# Substitutions in a nanobody against a flavodoxin-like domain-containing protein

Target, a flavodoxin-like domain-containing protein: MNISVIYYSKLGHSKKIAQAIADELGVKAQDIRDNPEIKDIESLYVVSGIYGGKSAPDMLEFLKTLDGQQIKQAYLLTSSGGKTTRAAELRAVLTKLGIPVAEEEFTCQGAIFLFGMGHPNKADIQNAIQFVQSVSQ

Starting nanobody, numbered sequentially along its chain: DVQLVESGGGVVQPGGSLRLSCVASGYTVSSLGNGWYRQAPGKEREKVAHISRTGFTLYADSAKGRFTISRDESKNTVYLQMNSLRPEDTAAYYCRALDGQLPEEYWGQGTLVTVSS

Predicted complex (target, then binder):
């Protein structure tokens, strides 16, 4: 059961989600800016924000460095200013590396300036935990 | 000062059962995630079971269906019930406590399990 949780967070919102699900999974959340080694992973949880309708460039660049043969499954958890924004760019990069990506995604509203102020709230955190519980069994 | 003390190891025949105990002090067992790891001679330490602070459990494929992790808050103890033991389960078993938001992690000293005829 080799699990990794990686995150990129400008304002701390994705960090809160990453820490909560990592705690649930019994691992430590890893900030991609620390250049963590991702090797022999059964499940990779990618936690990142969507800014202006686009995925964070830093997360996209980090994912491109991964060895797809070292990862059996990936899961996407995002926060964005809009509820309908998807992690399509993150999914595309992982798919191009040959990494299977779960169809279910977790998405919540992120607090960017005045939009989504107060997120992730306790309910967002609980919903992220429930998502992880459901997909990791 | 978090401390973890394992007990319950021993020698058992194949097919037998053991219950390992990990008594915690310095924190309440439901306030952190806890896990059991094992290390056989000449092999890397591997995660066997995990129980989160919410009570969510995860098991290694080698342990599913045979081992059960649980906790008892009144005794501040984490358990590993091991059933249908096999010779390949022979290892030192370690208890671990982890807060995913803090850098510290805590380990017990281990308890030895030997499964042999």

Every structure and every effect on binding described here was computed, not measured.

## Design 1: R53G and F56T

In the nanobody's CDR2, R53 formed a salt bridge with target D23, and F56 lay against target E24, Q133 and Q137. With both replaced, predicted affinity sank far below that of the parent, the starting nanobody.

G53 made no lasting contact, while T56 hydrogen-bonded to target E24 and Q133. Those bonds apparently could not make up for losing the salt bridge and the aromatic ring together.

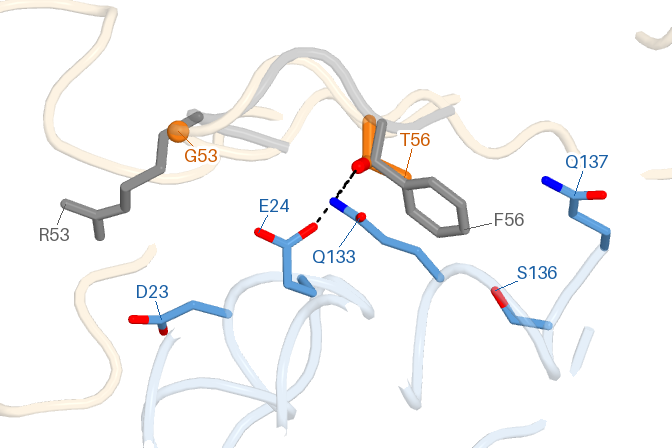
R53G and F56T beside target D23, E24 and Q133, with old side chains gray, new ones orange and target residues blue. The close-ups each come from a single predicted structure, whose polar contacts are dashed; only those that persist from model to model count as bonds in the text.

## Design 2: L58V and G100S

L58 in CDR2 rested on target M1 and L25, and the backbone of G100 in CDR3 hydrogen-bonded to target D23. The prediction flagged this pair as about neutral for affinity, and the parent stayed.

The shorter V58 lost target M1, while S100 added hydrogen bonds to target D23 and the Q19 backbone. Loss and gain may have cancelled.

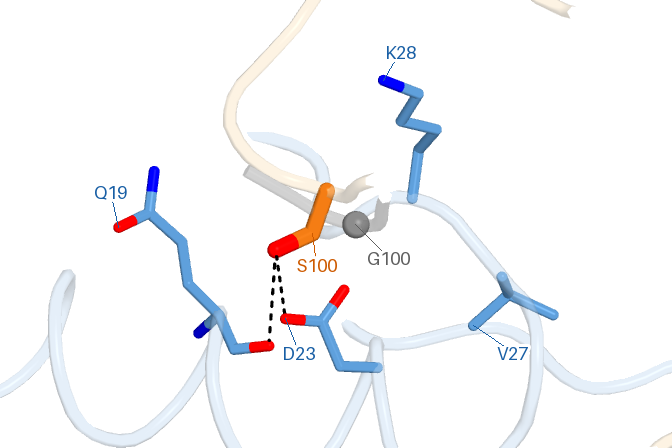
G100S near target Q19 and D23.

## Design 3: R53P and F56H

These substitutions replaced the CDR2 arginine paired with target D23 and the ring covering target E24, Q133 and Q137. The variant was predicted to bind worse and was dropped.

P53 only grazed target D23. H56 still met target Q133 and bonded to S136, but left E24 and Q137. Either the missing charge or the reduced packing could have been responsible.

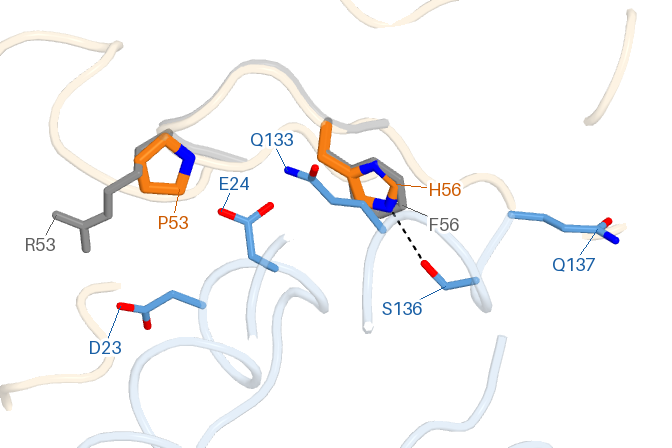
R53P and F56H with target D23, Q133 and S136.

## Design 4: Y59F and L102W

Y59 in CDR2 only brushed target M1, and L102 in CDR3 hydrogen-bonded to target K28 through its backbone. Modelled against the target, the variant showed essentially no change in affinity and was not kept.

Both contacts stayed as they were, suggesting that neither side chain did much at the interface.

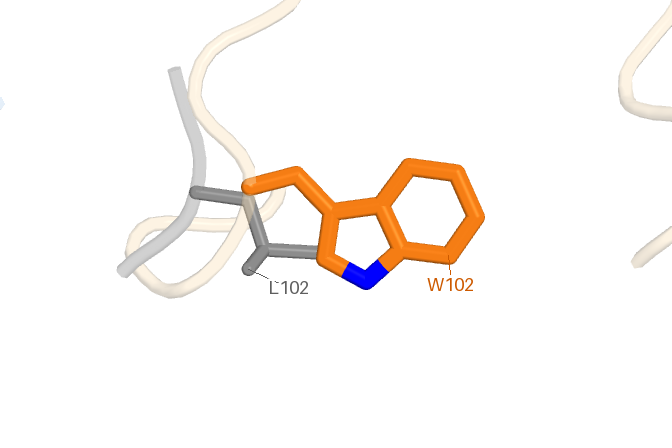
L102W, with no target residue near enough to draw.

## Design 5: H50M and G100R

H50 in CDR2 hydrogen-bonded to the target backbone at E24 and G26 and sat against L25 and G26. Nanobody G100 made its backbone bond to target D23. The substitutions reduced predicted binding sharply and were discarded.

The variant could not be placed reliably on the target. Methionine cannot reproduce histidine's hydrogen bonds, and arginine may have crowded the glycine site, but neither was tested alone.

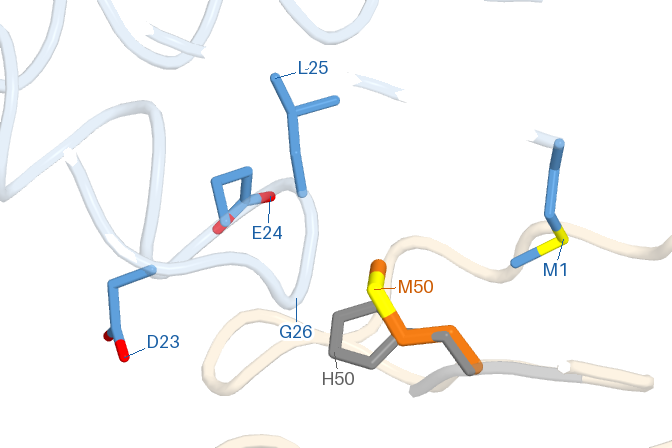
H50M overlaid on the parent's pose, near target E24, L25 and G26.

## Design 6: L58I and E104D

Nanobody L58 contacted target M1 and L25, while E104 in CDR3 scarcely reached target K28. The changes seemed to hurt predicted binding, so the parent remained.

I58 kept both partners and D104 gained a backbone bond to target K28, but nanobody H50 came away from target L25. Isoleucine's branch near the backbone may have disturbed local packing, though D104 could also have been responsible.

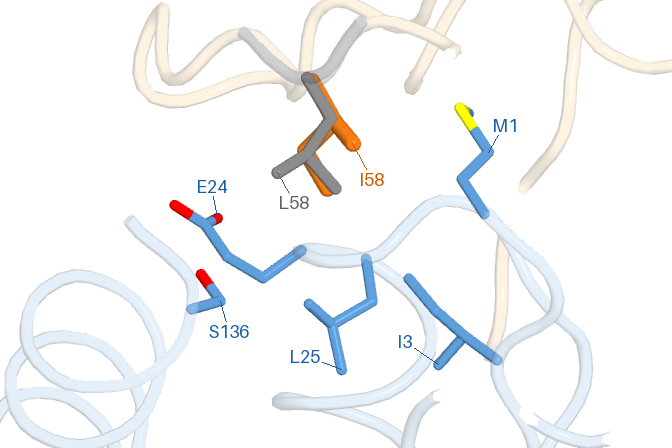
L58I among target M1, L25 and S136.

## Design 7: Q101L and L102T

In CDR3, Q101 leaned on target Q19, and the L102 backbone bonded to target K28. Predicted affinity rose above the parent's, and this design became the new parent.

L101 and T102 preserved those contacts, while another backbone bond to target K28 passed from nanobody P103 to D99. Leucine may have fitted better against the carbon stem of target Q19, or threonine may have resettled the loop.

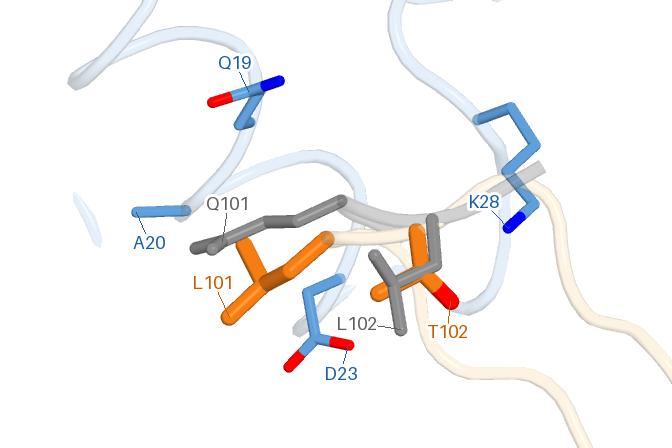
Q101L and L102T facing target Q19, D23 and K28.

## Design 8: N34T and D99N

N34 in CDR1 had no persistent target contact. D99 in CDR3 made a backbone bond to target K28 but sat near target D23, another negative charge. The prediction flagged an affinity gain, and both substitutions joined the parent.

T34 stayed off the interface, and N99 only skimmed target D23 and K28. Nanobody P103 regained its bond to target K28, and framework D61 no longer lay near target E42. Relief of charge repulsion was a plausible cause, although N34T may have contributed.

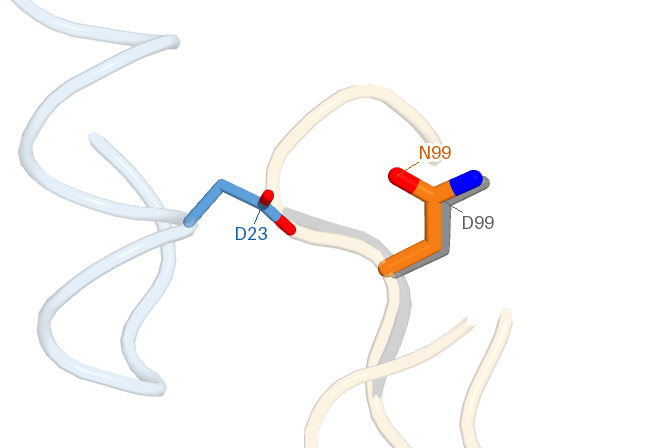
D99N next to target D23.

## Design 9: L58Y

In this parent, L58 nestled against target M1, L25 and S136. The tyrosine variant was expected to bind worse and was set aside.

The nanobody adopted a different pose, with Y58 against target N35 and F62. The original site probably could not accommodate the larger ring.

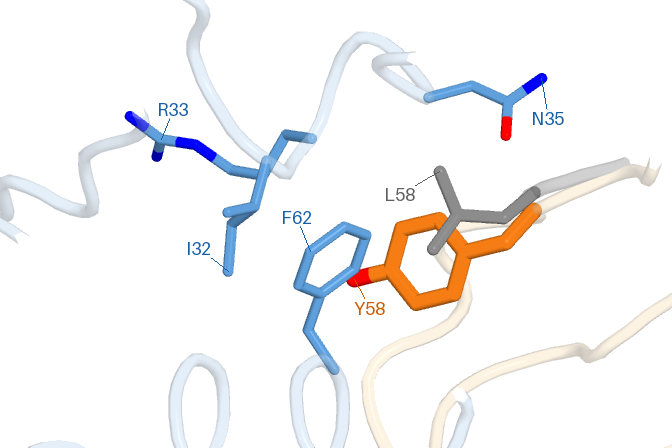
L58Y near target N35 and F62, with the parent overlaid on the new pose.

## Design 10: N99Q and G100L

In CDR3, N99 lightly touched target D23 and K28, and the G100 backbone bonded to that same aspartate. Modelled against the target, the variant showed a large loss in affinity and was dropped.

The pose changed: both new residues made backbone bonds to target K64, and L100 met target E61. The bulkier loop may no longer have suited its original site.

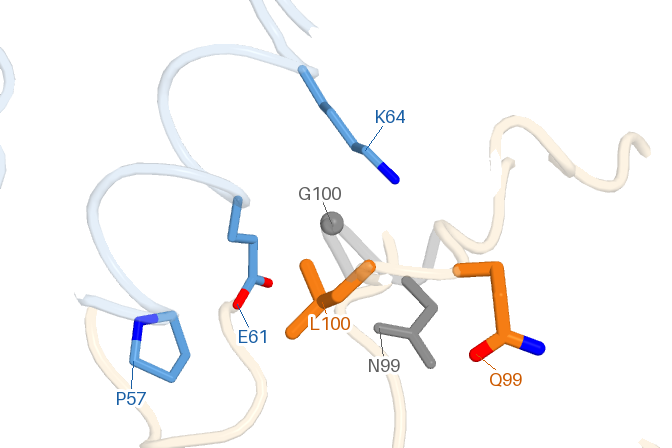
N99Q and G100L near target E61 and K64, with the parent overlaid on the new pose.

## Design 11: R96S and G100A

R96 in CDR3 just reached target G26, while nanobody G100 bonded to target D23. The pair did essentially nothing to predicted binding, and the parent stood.

A100 kept the backbone bond and added packing against target A22 and D23. However, S96 made no stable contact, nanobody L98 left target G26 and V27, and nanobody P103 lost its bond to target K28. These shifts may have balanced out.

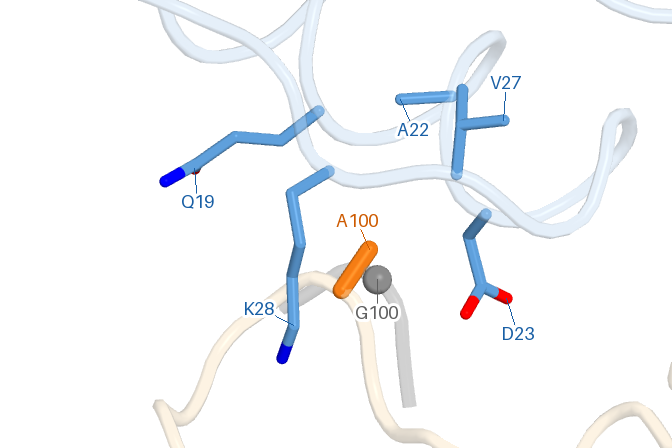
G100A beside target A22 and D23.

## Design 12: R53E and L101R

Nanobody R53 supplied the salt bridge to target D23, and L101 lay on target Q19. The changes appeared to hurt computed affinity and were not retained.

E53 put a negative charge beside target D23, while R101 formed its own salt bridge to that residue. Nanobody H50 and P103 each lost a hydrogen bond. Supplying the positive charge from CDR3 apparently did not offset the repulsion and these losses.

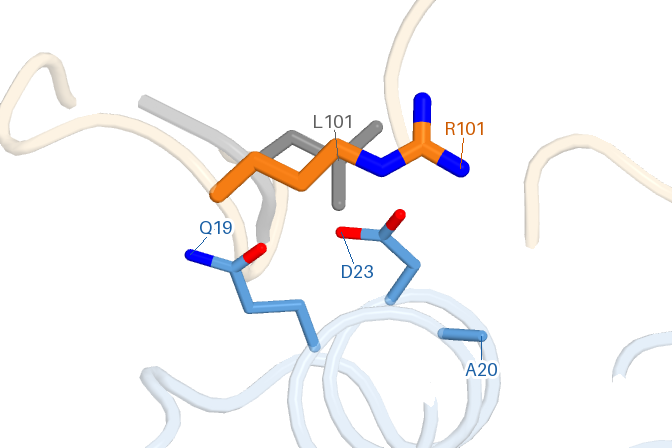
L101R with target Q19, A20 and D23.

## Design 13: N99R

Nanobody N99 made only glancing contact with target D23 and K28. With arginine there, predicted affinity fell far below that of the parent, which was retained.

R99 made a backbone bond to target K28 but no salt bridge to D23. Nanobody P103 lost its bond to target K28, and L58 left target S136. The long side chain may have unsettled the loop, despite its seemingly suitable charge.

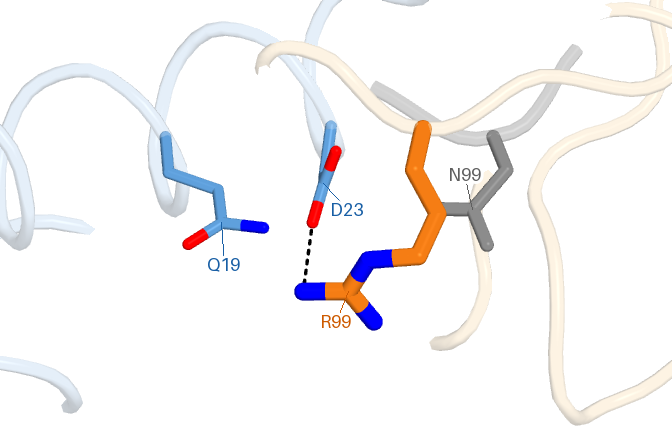
N99R near target Q19 and D23.

## Design 14: T54H and Y59W

In CDR2, T54 lay against target E24 and hydrogen-bonded to it, while Y59 grazed target M1. The prediction flagged no real change in affinity, so neither substitution was adopted.

H54 reproduced threonine's contacts and W59 remained peripheral. Position 54 seemed able to accept another hydrogen-bonding side chain.

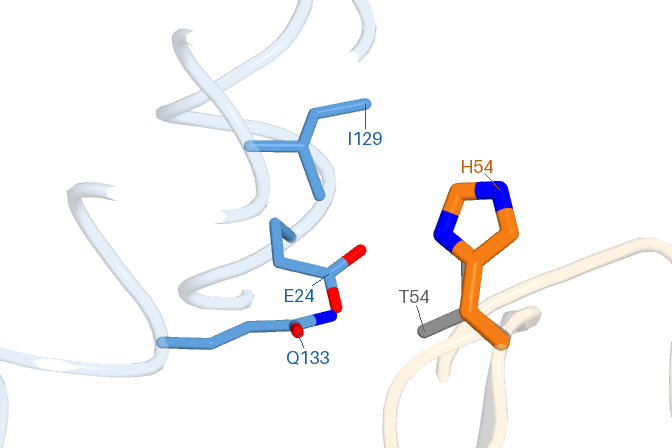
T54H beside target E24, I129 and Q133.

## Design 15: N99Q

This substitution lengthened nanobody N99, at the fringe of target D23 and K28, by one methylene. The variant was predicted to bind far worse and was discarded.

Q99 only brushed target D23, nanobody L58 lost target S136, and framework D61 again approached target E42. These modest shifts did not explain so large a loss, but together with N99R the result suggested a limit on side-chain length.

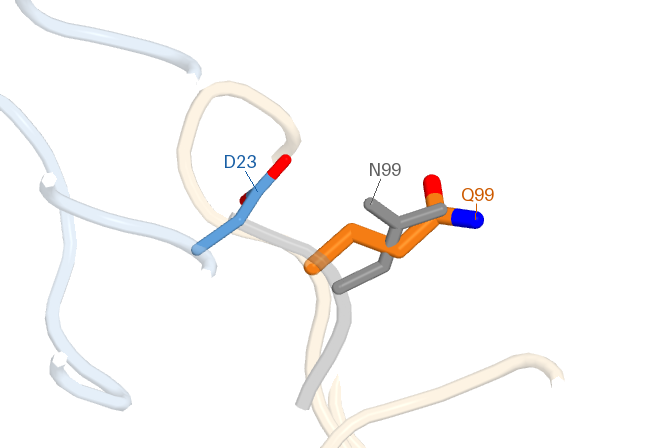
N99Q next to target D23.

## Design 16: P103E

P103 in CDR3 hydrogen-bonded to target K28 through its backbone. Modelled against the target, the glutamate variant gained affinity and became the parent.

E103 lay against target K28, which lost its backbone bonds from nanobody positions 102 and 103. Nanobody T54 gained a hydrogen bond to target Q133, and R96 gained one to the target G26 backbone. A more flexible, more negative loop beside the lysine probably helped, even though framework D61 sat near target E42 again.

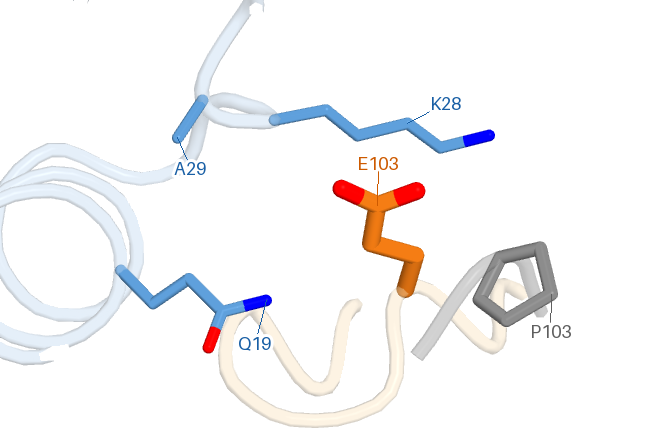
P103E with target Q19, K28 and A29.

## Design 17: Y59V

Nanobody Y59 had only marginal contact with target M1. Valine left predicted binding essentially unchanged and was not carried forward.

V59 remained just as marginal. Framework K47 gained a backbone bond to target M1, while nanobody L58 lost target L25. As with phenylalanine and tryptophan, the side chain at 59 seemed to matter little.

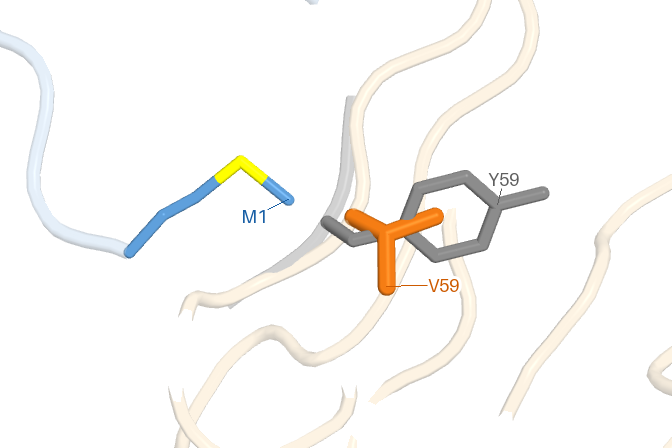
Y59V near target M1.

## Design 18: S52Y and L58I

In CDR2, S52 sat against target E24 and hydrogen-bonded to it, and L58 contacted target M1, L25 and S136. The changes seemed to hurt predicted binding severely and were rejected.

No dependable pose emerged, so new contacts could not be assigned. Tyrosine may have been too large for the serine's place, though L58I had also featured in an earlier loss.

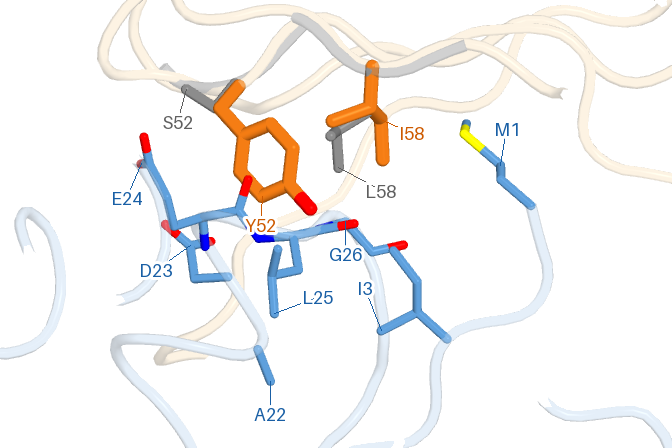
S52Y and L58I overlaid on the parent's pose, near target M1, E24 and L25.

## The resulting nanobody

Design 16 was the best overall: DVQLVESGGGVVQPGGSLRLSCVASGYTVSSLGTGWYRQAPGKEREKVAHISRTGFTLYADSAKGRFTISRDESKNTVYLQMNSLRPEDTAAYYCRALNGLTEEEYWGQGTLVTVSS

It carried N34T, D99N, Q101L, L102T and P103E, and was predicted to bind far better than the start, with a confidently modelled interface.

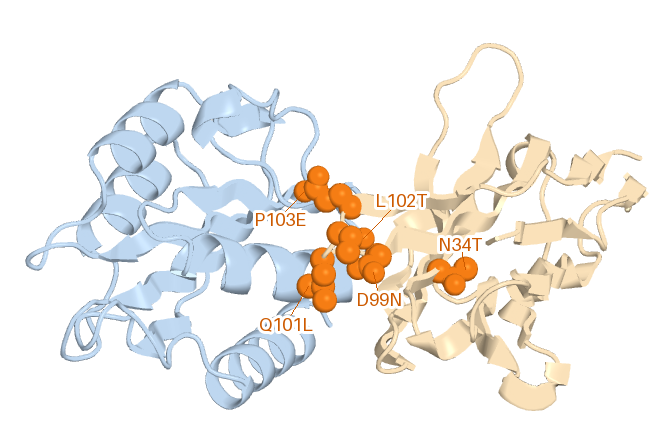
The final complex, with the target pale blue, the nanobody pale orange and substituted side chains as orange spheres.

## What this target wants from a binder

The predictions favored keeping CDR2 intact. H50 bonded to the target backbone, positive R53 paired with target D23, and S52 and T54 hydrogen-bonded to target E24. Aromatic F56 covered target E24 and Q133, while aliphatic L58 fitted against target M1 and L25. Most of these nanobody positions were changed only in pairs, so their individual importance was inferred.

In CDR3, the predictions favored a short, neutral residue at 99, a small one at 100, leucine at 101 together with threonine at 102, and glutamate at 103. Target K28 ended up surrounded by nanobody L98, E103 and a salt-bridging E105.

They argued against acidic side chains near target D23, longer ones at nanobody position 99, and tyrosine at 58. Less directly, they also argued against bulk at nanobody positions 52 and 100, and against giving up the hydrogen bonds of H50.